An arginine in a loop of the sulfurtransferase complex subunit TusC, from Oceanospirillaceae, marks the site considered here, which also takes in a β-strand and a helix bearing both acidic and hydrophobic side chains. The binder is a 64-residue miniprotein. All structures and outcomes described are computed predictions, not experimental measurements.

Target sequence: MNSPKNILLMSRRAPYGSSAARDLLDIALTCSVFEQNVALLLLDDGVLQLLANQDPQVIQQKNLNSLQSSLSLYDIEKIYIDADALEHHGLSHSELHIPVTLLTKIEISQLIANSDIVLTV

Starting binder: GPEIVDLDFLFRAVYDKENGRIIFPDPDGGVTVYDLDPDEDFTDDDYEEYIRQYMRDVVAEILQ

Structure prediction before any mutation:
């Protein structure tokens, strides 16, 4: 029996004015259907995708947060954030609404090198 | 090293409503054109679903 491959999904796109955050989740769920090991890495403006919805009347943001919260049901629990990107935006770890692991640039390089396939979204 | 696939080209697709077509930039610098059925009502929501399904198909092919 072949071992599952390590798939890394990388996203640098902000969630505003586009379907970027939803596209990332669609790809992640597709990879999970193929029973591979899926990790997410958010860089640059991509870190903004995981901000908690602070306005409960914004239906699109509420639906996105709900979908993101369900990732663990699909065994997608490796969710990584570029610590430098978070700092660049003046954000703290506590402002993200799901559990994530902050990585340094060196740790990001190691994550990429240890992946079988990297999909940039 | 890992196999690296850039899916950014999918997000550069253009919905050309005037001519009833969808234009995808190819990875090699060309374009691929899909002509829409002029007898069917094709909306912006239909376009978004088409792009999402196309993206899923591309991912499925990569993972084979």
């Amino acid at each position: 029996m072949n071992s599952p491959k390590n798939i890394l999904l990388m996203s640098r796109r902000a969630p505003y004015g586009s379907s970027a955050a939803r596209d990332l989740l669609d790809i992640a769920l597709t990879c999970s259907v193929f029973e591979q090991n899926v990790a997410l890495l958010l860089l640059d403006d991509g870190v903004l995708q995981l901000l908690a919805n602070q306005d409960p009347q914004v239906i699109q943001q509420k639906n996105l947060n709900s979908l993101q919260s369900s990732l663990s049901l699909y065994d997608i629990e490796k969710i990584y954030i570029d610590a430098d990107a978070l700092e660049h935006h003046g954000l703290s770890h506590s402002e993200l609404h799901i559990p994530v692991t902050l990585l340094t640039k060196i740790e990001i390089s190691q994550l990429i090198a240890n992946s079988d396939i990297v999909l940039t979204v | 090293g890992p196999e690296i696939v850039d899916l950014d080209f999918l997000f550069r697709a253009v919905y050309d409503k005037e001519n009833g077509r969808i234009i995808f930039p190819d990875p090699d610098g060309g374009v691929t054109v899909y002509d829409l059925d002029p007898d069917e009502d094709f909306t912006d929501d239909d376009y978004e679903e088409y792009i999402r399904q196309y993206m899923r198909d591309v991912v499925a092919e990569i993972l084979q």

Initially, binder Glu3, Val5 and Leu7 pair through their backbone with target Asp116, Val118 and Thr120, while the binder's second helix lies along the target helix from Asp23 to Phe34. Each design is compared with its parent, the best design up to that point.

## Design 1

The substitutions F11D/D45E/M55K are predicted to stabilize binding. In the binder's first helix, Phe11 lay against target Arg13, Asp23 and Val121; Asp11 instead forms a salt bridge with Arg13. In the second helix, Lys55 trades methionine's contact with target Ile27 for a salt bridge to Asp23, while position 45 stays off the interface. Binder Arg56 loses its bridge to target Asp26. Charge matching plausibly explains the gain, though no substitution is isolated. All three are carried forward.

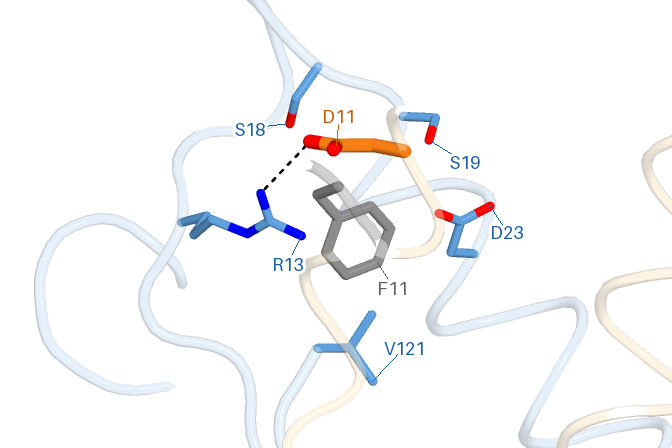
F11D near target Arg13, Asp23 and Val121, with the old side chain gray, the new one orange and target residues blue. These views use one predicted model apiece and draw its polar contacts as dashes; the description keeps to bonds found in a majority of the models.

## Design 2

In this design, V5I/D6E/L7K makes the binder far less sticky in the prediction. No reliable bound arrangement emerges. In the parent, binder Val5 and Leu7 both rest on target Leu119, so lysine may bring a charge into a hydrophobic patch.

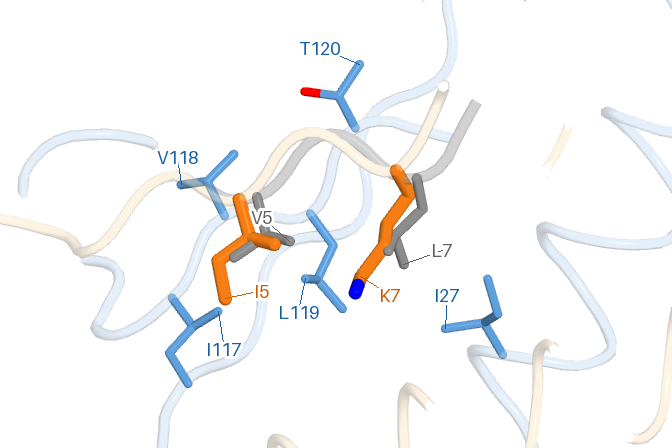
L7K and V5I near target Ile27, Val118, Leu119 and Thr120.

## Design 3

For L10T/V59L/L63I, predicted association is disfavored relative to the parent. Binder Thr10 meets target Ser19, where leucine grazed Asp23 and Ile27. In the second helix, Leu59 gains target Cys31, while Ile63 loses it and adds a backbone hydrogen bond to target Lys5. These contacts do not clearly explain the decline.

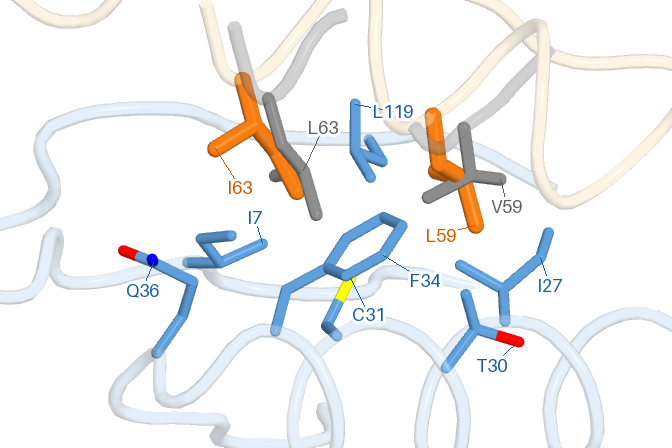
L63I and V59L near target Ile7, Ile27, Cys31 and Phe34.

## Design 4

Carrying E3H/V59F/A60F, the binder is expected to bind worse than the parent. Its His3 preserves the strand pairing, Phe60 still meets target Phe34, and Phe59 reaches beyond valine's partners to target Ile7, Cys31 and Leu119. However, binder Leu63 leaves target Cys31, and binder Asp6 loses its hydrogen bond to target Thr120. The added bulk may displace existing packing.

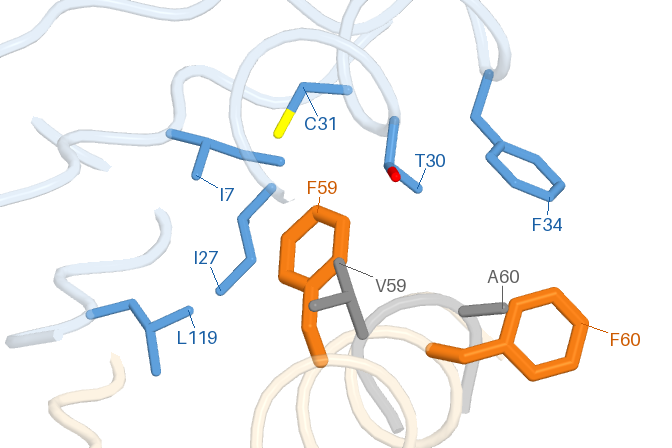
V59F and A60F near target Ile27, Thr30, Cys31 and Phe34.

## Design 5

Modelled binding after I4M/L7A/R52T is far worse than the parent's. Binder Met4 settles against target Val118, and Thr52 removes a positive charge near target Arg22, both seemingly helpful. Binder Ala7, however, keeps only its backbone bond to target Thr120, and Asp6 loses its bond to that residue. Losing leucine's hydrophobic contact with target Leu119 is a likely cost.

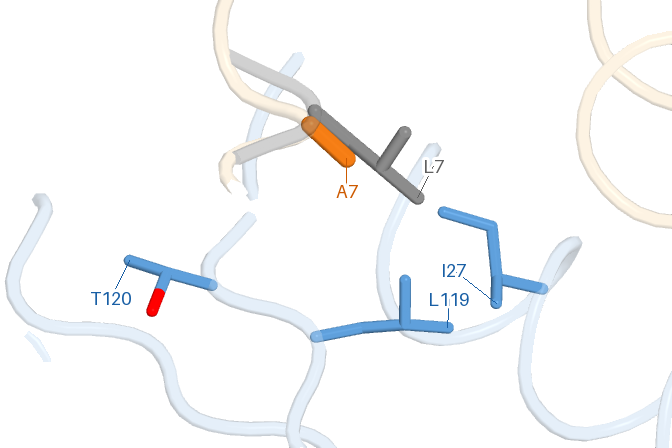
L7A near target Ile27, Leu119 and Thr120.

## Design 6

The substitutions L7M/V59W/L63M are predicted to destabilize binding severely, and the binder cannot be placed with confidence. All three replace branched residues that met the target's hydrophobic surface, including Leu119, Ile27 and Phe34. The replacements are also nonpolar, which suggests that shape matters here.

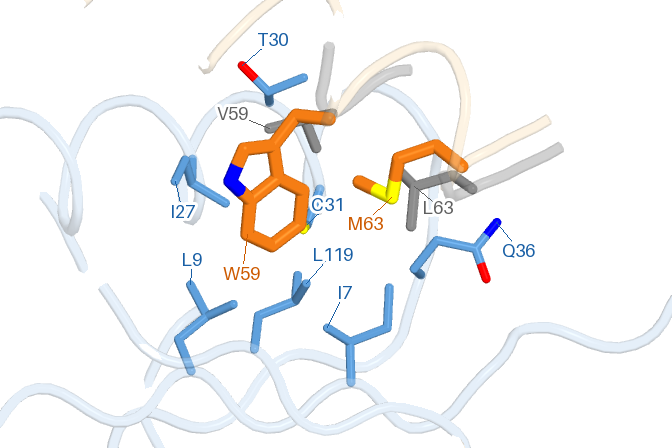
L63M and V59W near target Ile7, Ile27, Cys31 and Leu119.

## Design 7

Here P2S/L10N/D11T renders the modelled binder much less sticky. Its position is too uncertain to assign contacts. Binder Pro2 previously covered target Ile112 and Val118, and Asp11 paired with target Arg13; giving up the nonpolar ring and the charge could both contribute.

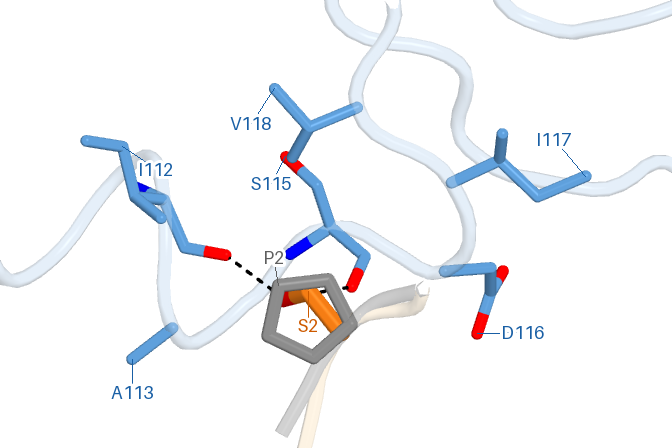
P2S near target Ile112, Asp116 and Val118.

## Design 8

With V31E alone, computed association is favored over the parent. Position 31, in the binder's fourth strand, has no persistent target contact before or after, and binder Leu63 loses a contact with target Gln36. The contacts therefore do not explain the gain, which might reflect longer-range electrostatics or the binder's own fold. Glu31 is carried forward.

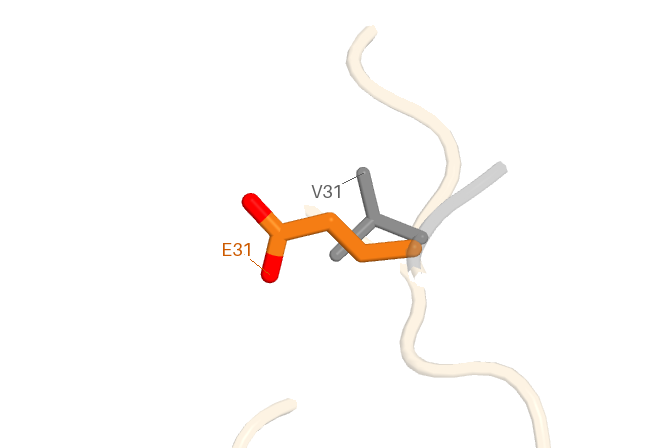
V31E, with no target residue close enough to be drawn.

## Design 9

Carrying V5R/D6T/L7W, the binder is predicted to bind far worse than the parent. Its Arg5 and Trp7 maintain the backbone pairing, and Trp7 also reaches target Ile27. Yet Thr6 lacks aspartate's hydrogen bond to target Thr120, and binder Leu63 leaves target Cys31. Crowding around target Leu119 may outweigh a new salt bridge from binder Lys55 to target Asp26.

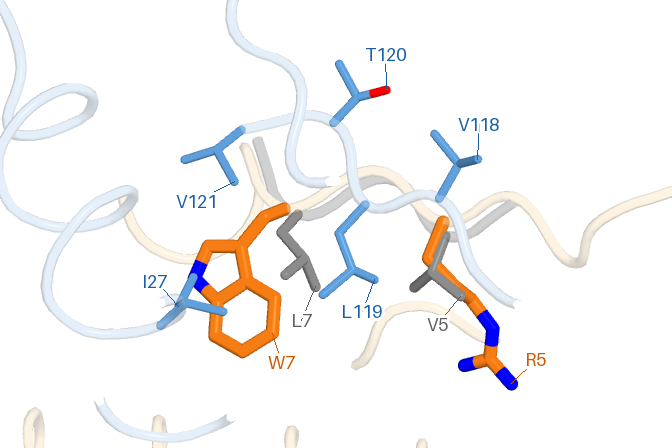
L7W and V5R near target Ile27, Leu119 and Thr120.

## Design 10

Predicted binding after V5R/L7A/D11Q falls far below the parent's, with no dependable model of the complex. Two hydrophobic partners of target Leu119 become charged or very small, and neutral glutamine cannot reproduce the salt bridge to target Arg13. Either change could be responsible.

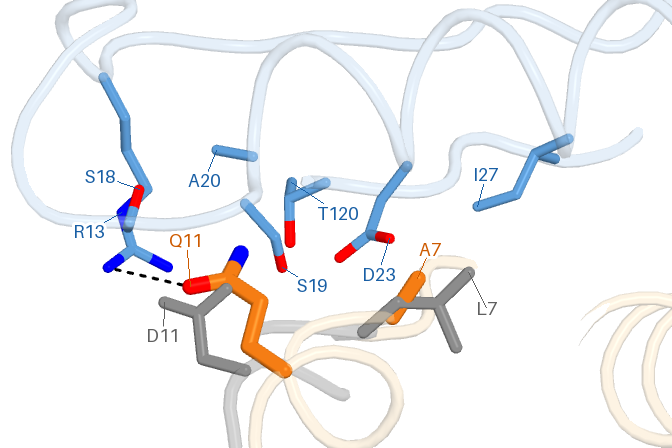
D11Q and L7A near target Arg13, Ser19, Asp23 and Thr120.

## Design 11

The substitutions I4T/V5I/D6E are computed to be roughly neutral for binding, and the parent is retained. Binder Ile5 keeps valine's contacts and Thr4 rests on target Val118. Binder Glu6 loses the hydrogen bond to target Thr120, and binder Asp8 a salt bridge with target Arg13. Tolerance of V5I/D6E here points to L7K as the main liability in design 2.

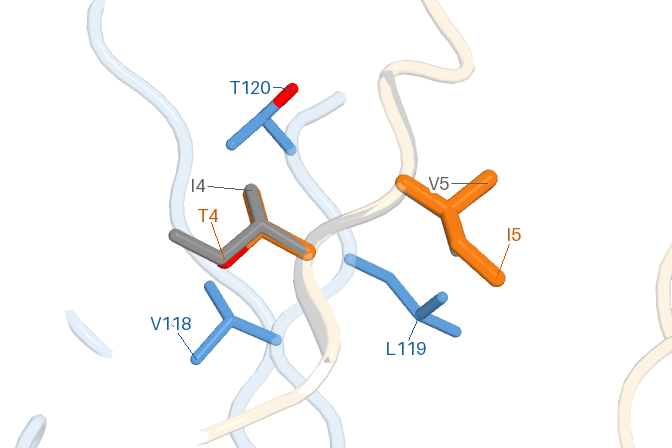
V5I and I4T near target Val118, Leu119 and Thr120.

## Design 12

In this design, P2F/V5W/K55I is expected to leave the binder far less sticky. Binder Phe2 still covers target Ile112 and Val118, and Trp5 maintains the strand pairing. Binder Ile55 lies against target Asp26, Ile27 and Thr30, surrendering lysine's bonds to Ser19 and Asp23. Binder Val59 and Leu63 also lose packing, so lost polar bonds and excess bulk are both plausible causes.

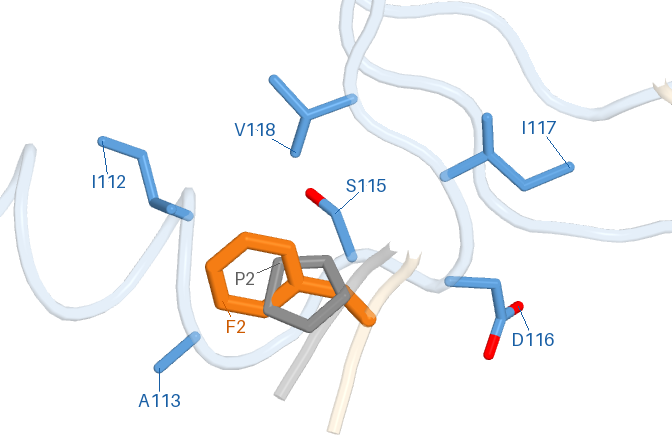
P2F near target Ile112, Ala113, Asp116 and Val118.

## Design 13

For P2Q/E3N/V59Y, modelled association is strongly disfavored. Binder Gln2 loses proline's hold on target Ile112 and Val118, and Asn3 no longer pairs with target Asp116. Binder Tyr59 extends to target Asp26, while Ile62 parts from target Leu119. Both the strand end and the helix appear less well seated.

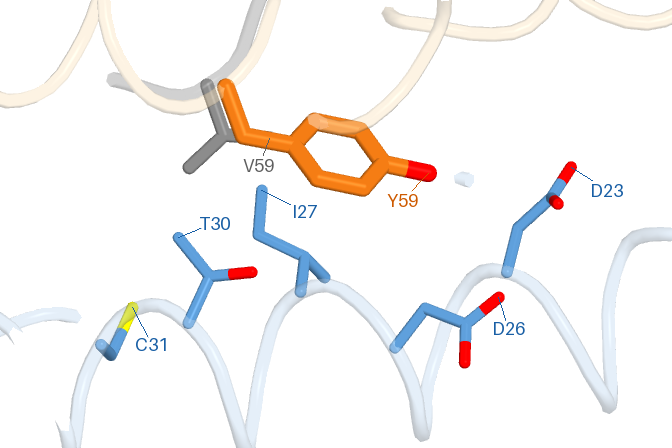
V59Y near target Asp26, Ile27 and Thr30.

## Design 14

Carrying E3Q/D8T/D26E, the binder is predicted to bind better than the parent. At the start of its first helix, Thr8 gives up aspartate's salt bridge but still touches target Arg13, adding packing against Thr120 and Val121 and a backbone hydrogen bond with Thr120. Binder Gln3 keeps the strand pairing, Glu26 stays off the interface, and Asp6 loses its bond to target Thr120. Extended backbone pairing may underlie the gain, although D8T is not tested alone. All three are carried forward.

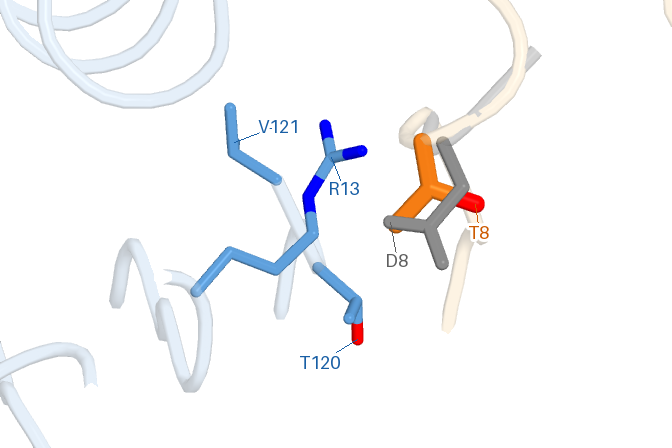
D8T near target Arg13, Thr120 and Val121.

## Design 15

Computed binding after K55E/R56A/L63F is worse than the parent's. Binder Glu55 puts a negative charge beside target Asp23 and Asp26, probably turning attraction into repulsion. Position 56 only brushes target Thr30 either way. Binder Phe63 adds target Gln36 and Ile117, but its neighbor Ile62 loses target Leu119.

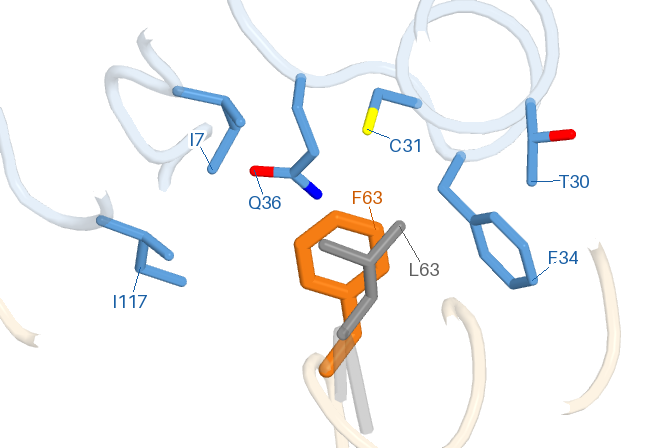
L63F near target Ile7, Phe34, Gln36 and Ile117.

## Design 16

The substitutions L7V/T8W/K55M are predicted to be strongly destabilizing for binding. Backbone bonds to target Thr120 survive, but binder Val7 meets target Val121 instead of Leu119, and Trp8 leaves target Arg13. Binder Met55 cannot form lysine's salt bridge to target Asp23. A restored bridge from binder Arg56 to target Asp26 apparently fails to compensate.

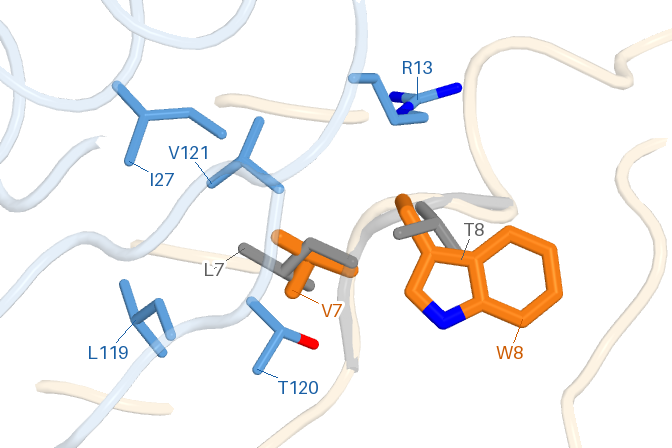
T8W and L7V near target Arg13, Leu119, Thr120 and Val121.

## Design 17

Here T8Y/V59W/A60E makes the modelled binder far less sticky. Binder Tyr8 keeps only target Arg13, losing the backbone bond to Thr120. Binder Trp59 and Glu60 retain their predecessors' partners, but Ile62 leaves target Leu119. Shortened pairing, a crowded helix and a charge against target Phe34 may each contribute.

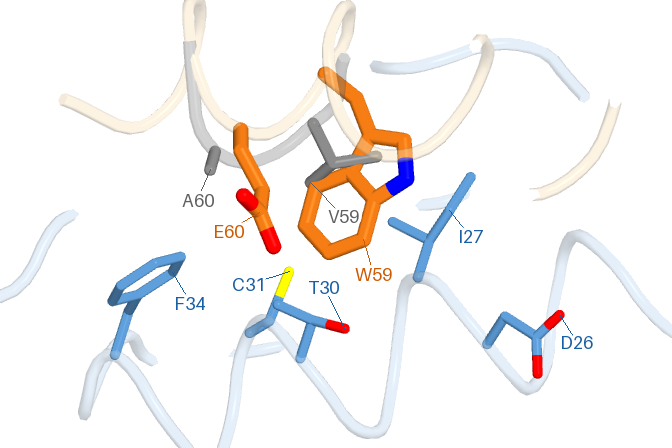
V59W and A60E near target Ile27, Thr30 and Phe34.

## Design 18

For Q3F/T8Y/A60N, predicted association is disfavored relative to the parent. Binder Phe3 preserves the strand pairing, and Asn60 still meets target Phe34. Binder Tyr8 retains threonine's packing partners but again lacks the backbone bond to target Thr120, and Ile62 again loses target Leu119. The recurrence suggests that tyrosine fits this junction poorly.

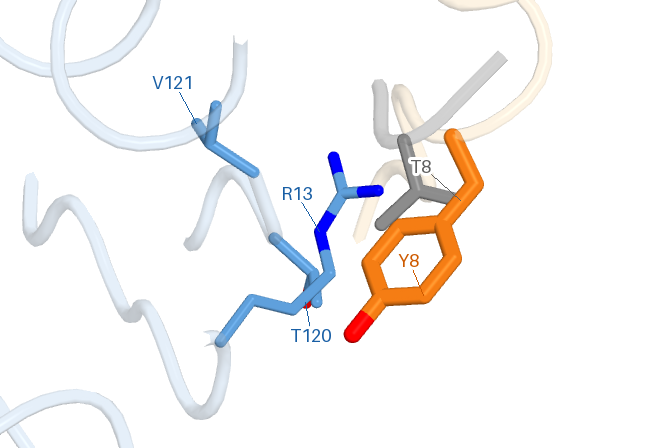
T8Y near target Arg13, Thr120 and Val121.

## What the predictions favor

The best binder overall is design 14, which combines E3Q/D8T/F11D/D26E/V31E/D45E/M55K. It is predicted to bind far better than the starting binder, and its interface is modelled with confidence.

Final binder: GPQIVDLTFLDRAVYDKENGRIIFPEPDGGETVYDLDPDEDFTDEDYEEYIRQYKRDVVAEILQ

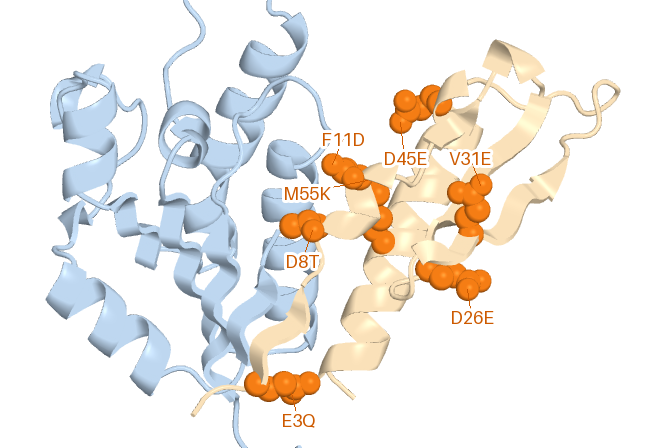
The final complex, with the target pale blue, the binder pale orange and side chains that differ from the start as orange spheres.

The predictions favor a binder whose backbone at positions 3, 5, 7 and 8 pairs with target Asp116, Val118 and Thr120. Along this segment they prefer proline at 2, valine or isoleucine at 5, leucine at 7 against target Leu119, and threonine at 8. On the second helix, aliphatic Val59, Ala60, Ile62 and Leu63 suit the surface around target Ile27, Phe34 and Leu119. The polar edge favors complementary charges, with binder Asp11 facing target Arg13 and binder Lys55 facing target Asp23.

Because most substitutions come in groups, these preferences remain inferences. The predictions argue against replacing binder Leu7, removing either matched charge, or placing aromatic residues at positions 8 and 59, even when a larger side chain touches more of the target.